The target was a Big-1 domain-containing protein from a Flavobacteriales bacterium.

Target sequence: MIKQKLYKIILLFVAFSLTQCYTDPFFTLTVEIVDQNLNPVENVNIVIEATDVDNGTTIDGSIIFFEGITNNQGVVEFDFENKAFVSARACITLNDINMCKEGHIYLEANTNKNLTLMIDEGDCIYCY

Starting binder sequence: SLDALDDAFDRRFTRYYRRYRAARRIGGEEPNAVAAALRRRLFRMQRDYRQARRLLRRLEQQQ

In silico complex, binder last:
């Protein structure tokens, strides 16, 4: 009687232990856009081009695209399913002046990566 | 290459800008010595980066 209840309790603890703390890895990128005066810039168009990287070999040529717009703090976040090499292109037109910046970053498992890009005037060919 | 220069700047700029924002948040609306020093460093980094980028672009155009 006591052995049967103890056995069930032990099985419950083992079951909980087997399910705890194991989750799929996360890959998160926070992009922040600032101007030349170090102020955050809202409403910047961010285009993400990500190429999966697996063991340094070309598994497939899959390219993943995301788009987002910076919020009032100049920030936008992206979630990925795997490590990747990421190109981020920031584009905005202010008073008929094209402002842009492209940046690159490598994503790592279980890490919130940050990329702060300082936009500047340019021809911005990759934006249009 | 321009890509290598830009990537190196972005990595360093990201690091120092995050420190600047953290220092500014702690100081509230009044600037403090740490935030002011980081702000000056960020502006120096911008100036040096623009100068380096203009020079490298010119050299790459000469092929």
């Amino acid at each position: 009687m006591i052995k049967q209840k103890l056995y069930k309790i032990i099985l419950l603890f083992v079951a909980f232990s087997l399910t705890q703390c194991y989750t799929d890895p996360f890959f998160t990128l926070t992009v922040e856009i600032v101007d030349q005066n170090l102020n955050p810039v809202e409403n910047v168009n961010i285009v993400i081009e990500a190429t999966d990287v697996d063991n340094g070999t070309t598994i497939d040529g899959s390219i993943i695209f995301f788009e987002g717009i910076t919020n009032n703090q100049g920030v936008v976040e992206f979630d990925f399913e795997n490590k990747a090499f990421v190109s981020a292109r920031a584009c905005i037109t202010l008073n008929d002046i094209n402002m842009c910046k492209e940046g690159h970053i490598y994503l790592e498992a279980n890490t919130n990566k940050n990329l702060t890009l300082m936009i500047d005037e340019g021809d911005c060919i990759y934006c249009y | 290459s321009l890509d290598a220069l830009d990537d190196a700047f972005d990595r360093r700029f990201t690091r120092y800008y995050r420190r600047y924002r953290a220092a500014r948040r702690i100081g509230g609306e009044e600037p403090n010595a740490v935030a002011a020093a980081l702000r000056r460093r960020l502006f120096r980094m911008q100036r040096d980066y623009r100068q380096a980028r203009r020079l490298l672009r010119r050299l790459e155009q000469q092929q």

All structures and binding outcomes described here were computed, and none was measured.

Arg39Met + Phe43Leu ranked far worse than the starting design, which served as the parent. On the binder's second helix, Phe43 had rested against target loop residues Asn37 and Leu38, while Arg39 only grazed them. The variant could not be placed reliably on the target. Leucine may have covered the loop less well than an aromatic ring, but the effects of the two mutations could not be separated.

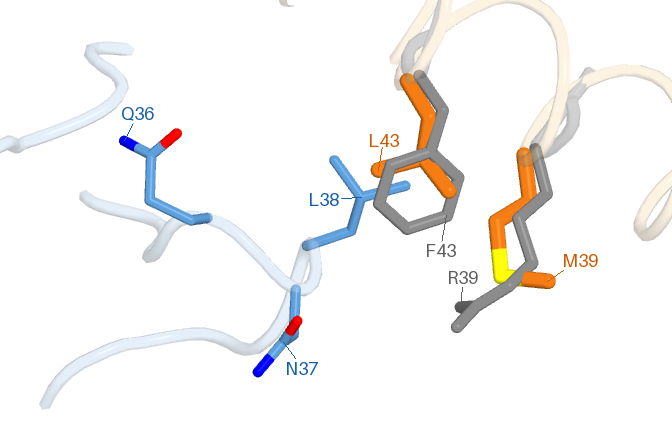
Arg39Met + Phe43Leu laid onto the parent's pose near target Gln36, Asn37 and Leu38, with old side chains gray, new ones orange and target residues blue. In every panel, a dashed line is a polar contact in that particular model; the text counts only contacts that most of the models share.

Thr14His + Arg21His, both on the first helix, was predicted to be damaging. In the parent, Thr14 lay against the target strand at Asn114, Leu115 and Thr116 and hydrogen-bonded to the Thr116 backbone, while Arg21 formed a salt bridge with target Glu32. The mutated binder shifted: His14 met target Tyr106 and hydrogen-bonded to Glu108, and His21 found no lasting partner. The new contacts apparently did not make up for the old, and the pair was dropped.

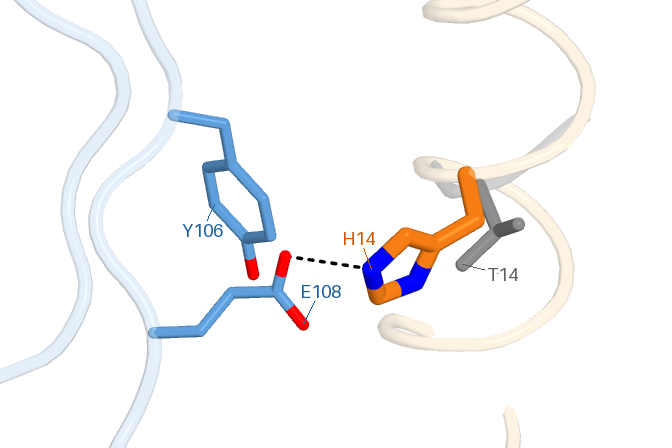
Thr14His near target Tyr106 and Glu108, with the parent laid onto the variant's pose.

Arg50Glu ranked far below the parent. From the second helix, Arg50 had leaned on and hydrogen-bonded to target Gln36, and it had formed a salt bridge with target Asp120. No dependable pose emerged with glutamate. The charge reversal would put a carboxylate near Asp120, so repulsion plausibly added to the loss of arginine's reach and hydrogen-bond donors.

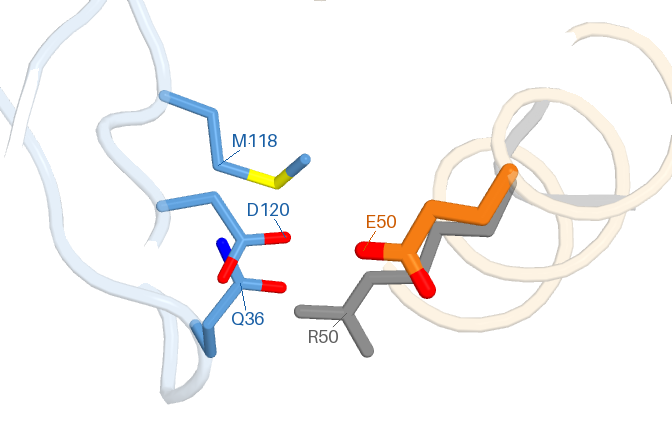
Arg50Glu on the parent's pose, with target Gln36, Met118 and Asp120.

Thr14Ile was predicted to be severely damaging, and its binding mode was uncertain. Isoleucine keeps threonine's branched shape but is larger and has no hydroxyl to offer the backbone of target Thr116. This suggested that the binder needed a small polar group against the strand, where extra hydrocarbon could bury a backbone group without satisfying it.

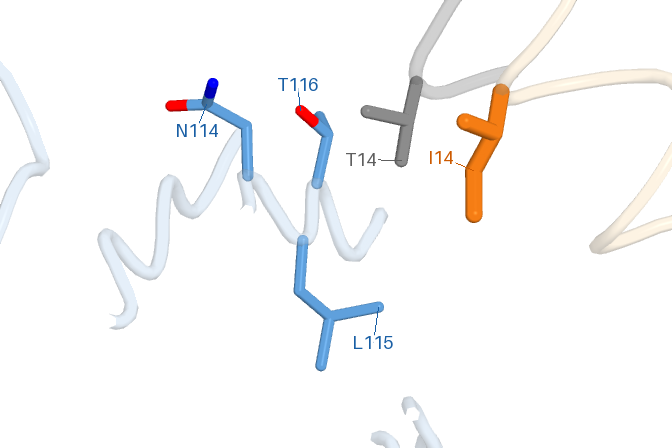
Thr14Ile beside target Asn114, Leu115 and Thr116.

With Tyr49Trp, the design ranked far worse. Tyr49, on the second helix, had hydrogen-bonded to Lys101 on a target strand, whereas the tryptophan variant gave no trustworthy complex. The indole lacks tyrosine's hydroxyl and is also broader, so either lost bonding or poor fit could have been responsible.

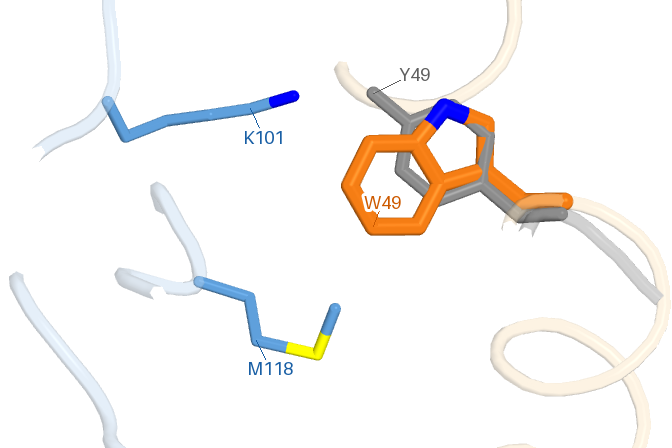
Tyr49Trp on the parent's pose, with target Lys101 and Met118.

Arg18Ala was predicted to be tolerated, ranking about level with the parent. Arg18, on the first helix, had touched and hydrogen-bonded to target Asn114, and alanine made no persistent contact. The binder moved, its Tyr17 gaining a hydrogen bond to the backbone of target Tyr106 and its Phe43 meeting target Ala50 and Asp52. The arginine thus seemed dispensable, although the new contacts may have masked a cost. The parent was kept.

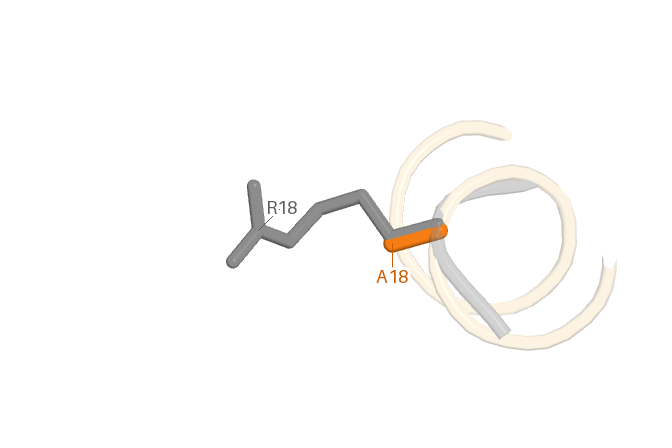
Arg18Ala with the parent laid onto the variant's pose and no target residue near enough to draw.

Thr14Tyr ranked far worse than the parent. Threonine's close fit against target Asn114 to Thr116 gave way to an unresolved pose. Tyrosine has a hydroxyl too, but carries it at the far end of a rigid ring, which probably could neither fit against the strand nor reproduce the backbone hydrogen bond.

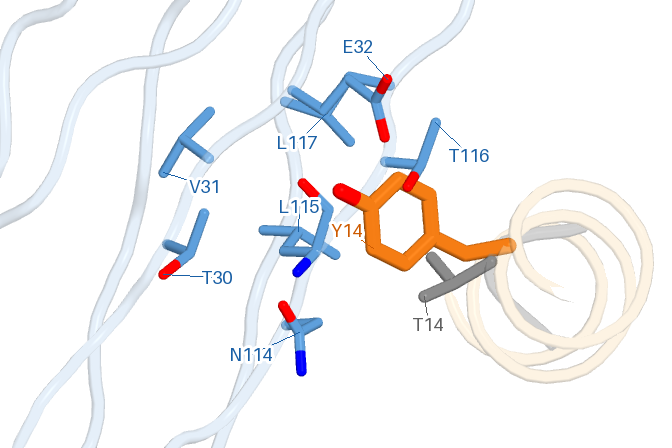
Thr14Tyr on the parent's pose, among target Thr30 to Glu32 and Asn114 to Leu117.

Heavy damage was predicted for Phe13Thr + Arg39Asp. Phe13, on the first helix, had covered a largely hydrophobic target patch made of Val34, Leu38, Thr116 and Met118, whereas Arg39 only brushed the target loop. The variant had no convincing placement. A small polar threonine would leave much of the patch uncovered, which seemed the likelier cause, although the charge reversal at binder position 39 could have contributed.

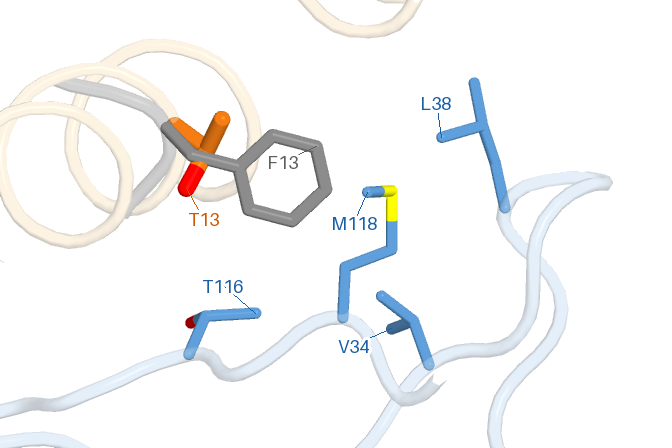
Phe13Thr on the parent's pose, facing target Val34, Leu38, Thr116 and Met118.

Asp10Tyr + Arg39Leu also ranked far worse. Asp10, on the first helix, had formed a salt bridge with target Lys101, which a bulky neutral tyrosine could not preserve, and no reliable complex was obtained. Every variant that replaced the binder's Arg39 had fared badly, but each also altered a better-connected residue, leaving the arginine's own importance unknown.

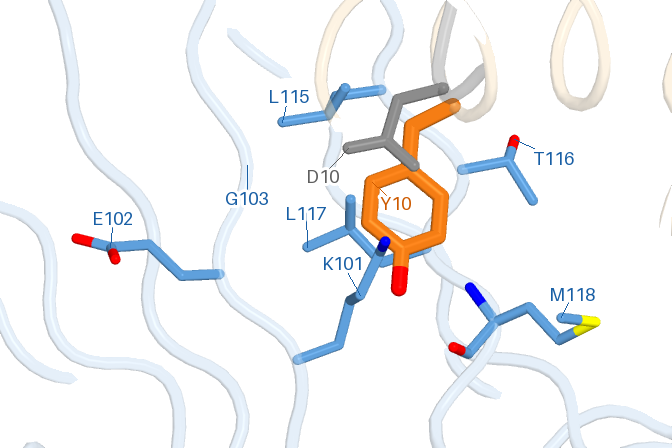
Asp10Tyr on the parent's pose, with target Lys101 to Gly103 and Leu115 to Met118.

Arg21Asp was predicted to be damaging. The salt bridge to target Glu32 disappeared, the aspartate held no stable contact, and the binder slid to a pose in which its Phe43 met target Asp52. Together with the earlier histidine variant, this pointed to a need for a long, positively charged side chain opposite Glu32.

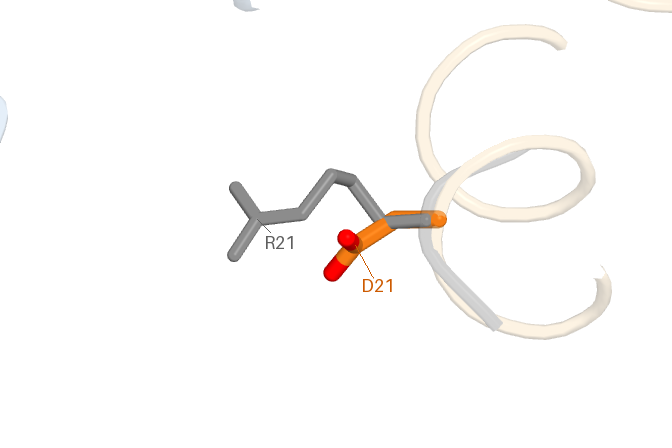
Arg21Asp with the parent laid onto the variant's pose and no target residue close enough to show.

Asp10Glu + Arg50Met ranked worse and was set aside. In a shifted pose, Glu10 paired with target Lys83 instead of Lys101 and hydrogen-bonded to Tyr106. Met50 lost arginine's links to target Gln36 and Asp120 and merely skimmed Ser62, while binder Phe43 settled against target Ala50, Asp52 and Val86. Keeping the negative charge at position 10 was not enough to hold the original arrangement, though either mutation could have caused the move.

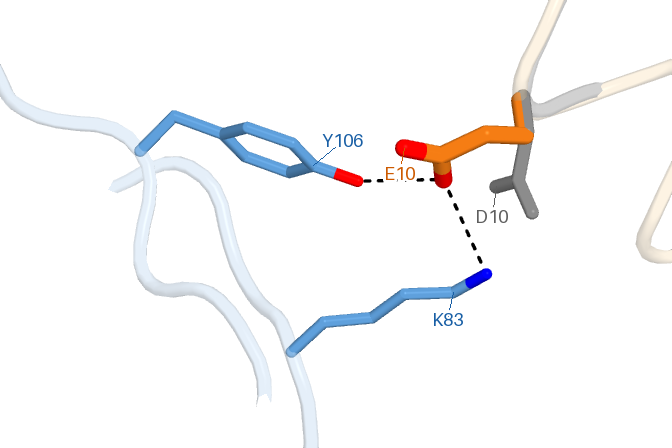
Asp10Glu near target Lys83 and Tyr106, with the parent laid onto the variant's pose.

Phe43Tyr + Gln46Met, both on the second helix, was predicted to be advantageous and became the new parent. Tyr43 lay against target Asn37 and Leu38, as phenylalanine had. Gln46 had hydrogen-bonded to the backbone of target Gln36 and touched Met118; methionine gave up that bond and nestled among Gln36, Leu38 and Met118. The pose shifted, and binder Tyr49 also came to rest on target Met118. A flexible nonpolar side chain plausibly suited the space between the target's leucine and methionine better than an amide did, but neither mutation was tested alone.

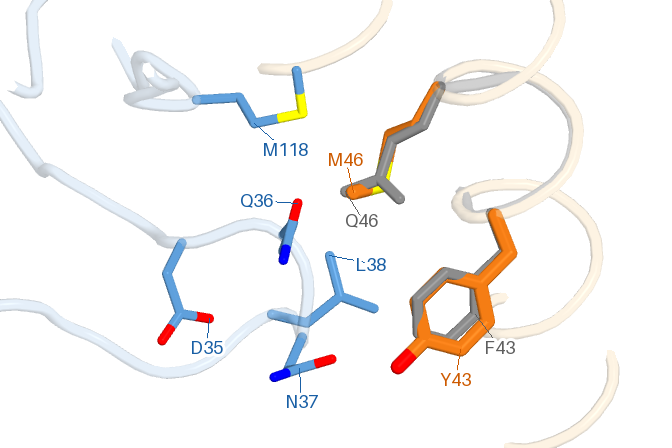
Phe43Tyr + Gln46Met with target Asp35, Gln36, Asn37, Leu38 and Met118.

Thr14Tyr, repeated on this new parent, ranked far worse again. Thr14 had still been touching target Asn114 and Thr116 and bonding to the Thr116 backbone, and with tyrosine the binder had no well-defined position. The changes on the second helix had apparently made no room for a ring on the first.

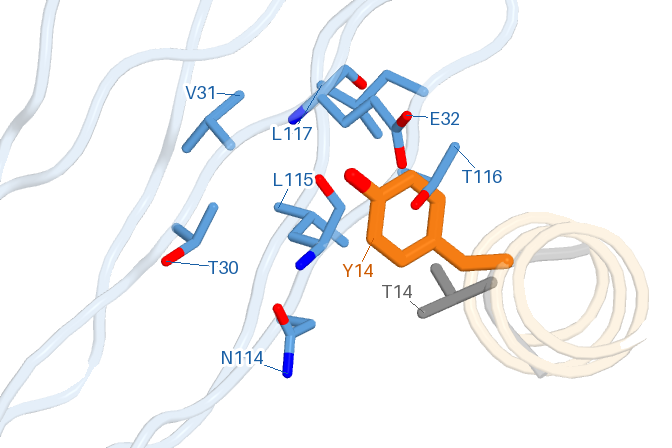
Thr14Tyr on the updated parent's pose, among target Thr30 to Glu32 and Asn114 to Leu117.

Thr14Tyr + Tyr43Arg was predicted to be strongly damaging. The pair removed both the threonine bonded to the target strand and the ring lying over target Asn37 and Leu38, and no credible pose remained. Since Thr14Tyr alone had already caused a large drop, the result showed only that arginine at position 43 did not rescue it.

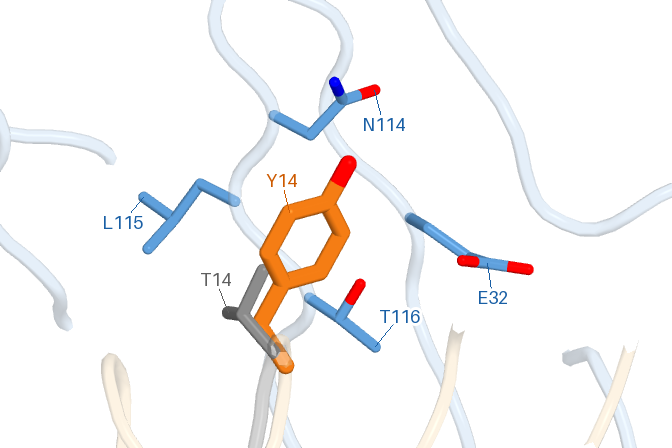
Thr14Tyr from the paired variant, on the parent's pose beside target Glu32, Asn114, Leu115 and Thr116.

Arg18Ala, now in the presence of Tyr43 and Met46, ranked better and was carried forward. As before, arginine's packing and hydrogen bond with target Asn114 were lost, and alanine had no regular partner, so the contacts did not explain the gain. Alanine favors helices and spares the cost of ordering a long side chain, but any such benefit must have depended on context, because the same mutation had been neutral in the starting design.

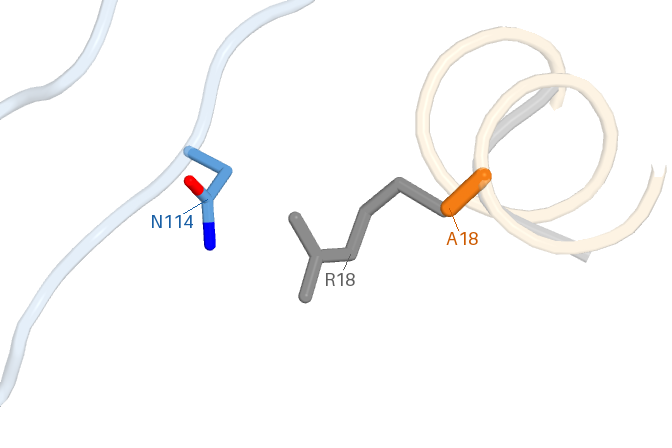
Arg18Ala beside target Asn114.

Tyr20Arg ranked far worse than the Ala18 parent. Tyr20, on the first helix, had pressed against target Leu38, and the arginine variant could not be positioned with any certainty. Trading an aromatic face for a flexible charged group probably disrupted the nonpolar enclosure of that leucine.

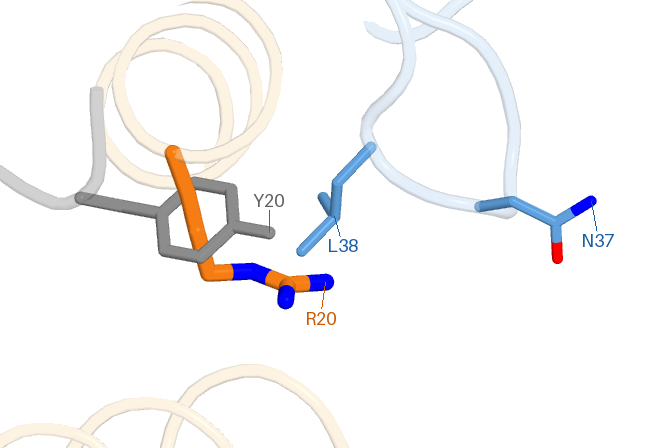
Tyr20Arg on the parent's pose, near target Asn37 and Leu38.

For Asp7Glu + Leu42Ile, the predicted damage was large. On the first helix, Asp7 had touched and hydrogen-bonded to target His104, with which the longer glutamate kept only a marginal contact. On the second helix, Ile42 still met target Leu38. Elsewhere, binder Thr14 gained contact with target Leu115, but binder Asp10, Met46 and Tyr49 lost their packing against target Leu117, Leu38 and Met118, respectively. Two conservative changes in length and branching thus appeared to loosen the wider interface, with neither singled out as the cause.

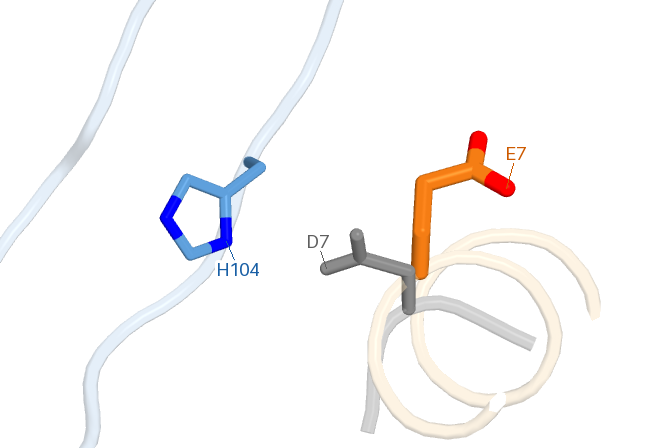
Asp7Glu beside target His104.

The best design carried Arg18Ala + Phe43Tyr + Gln46Met. It ranked far better than the start, and its interface was predicted with confidence.

Final binder sequence: SLDALDDAFDRRFTRYYARYRAARRIGGEEPNAVAAALRRRLYRMMRDYRQARRLLRRLEQQQ

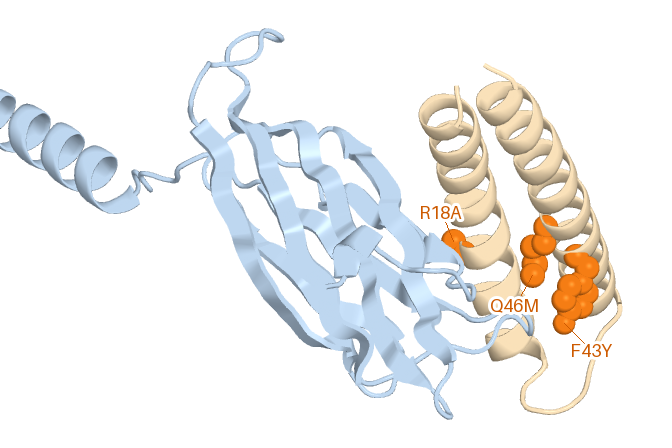
The whole final complex, with the target pale blue, the binder pale orange and the side chains from Arg18Ala + Phe43Tyr + Gln46Met as orange spheres.

Overall, the predictions favored a binder that covered the target's Val34, Leu38 and Met118 with aromatic and nonpolar side chains. From the first helix, Phe13 spanned that patch, while Tyr17, which was never varied, lay over the adjoining strands and hydrogen-bonded to the backbone of target Leu38. Binder Tyr20, Leu42, Tyr43 and Met46 completed the enclosure of Leu38, and Met46 and Tyr49 covered target Met118. Tyrosine at 43 and methionine at 46 were favored as a pair, and alongside them alanine was preferred to arginine at 18.

Around this core, the favored binder had a small hydroxyl-bearing Thr14 for the backbone of target Thr116, short acidic Asp7 and Asp10 for target His104 and Lys101, and long basic Arg21 and Arg50 for target Glu32 and Gln36. The initial bonds from Tyr49 to target Lys101 and from Arg50 to target Asp120 were absent from the final model, so they did not appear essential. The clearest things to avoid were larger side chains at binder position 14, acids at 21 or 50, arginine at 20 and tryptophan at 49. Paired mutations also argued, less directly, against shrinking Phe13, removing the ring at 43, or assuming that conservative swaps at 7, 10 and 42 would preserve predicted binding.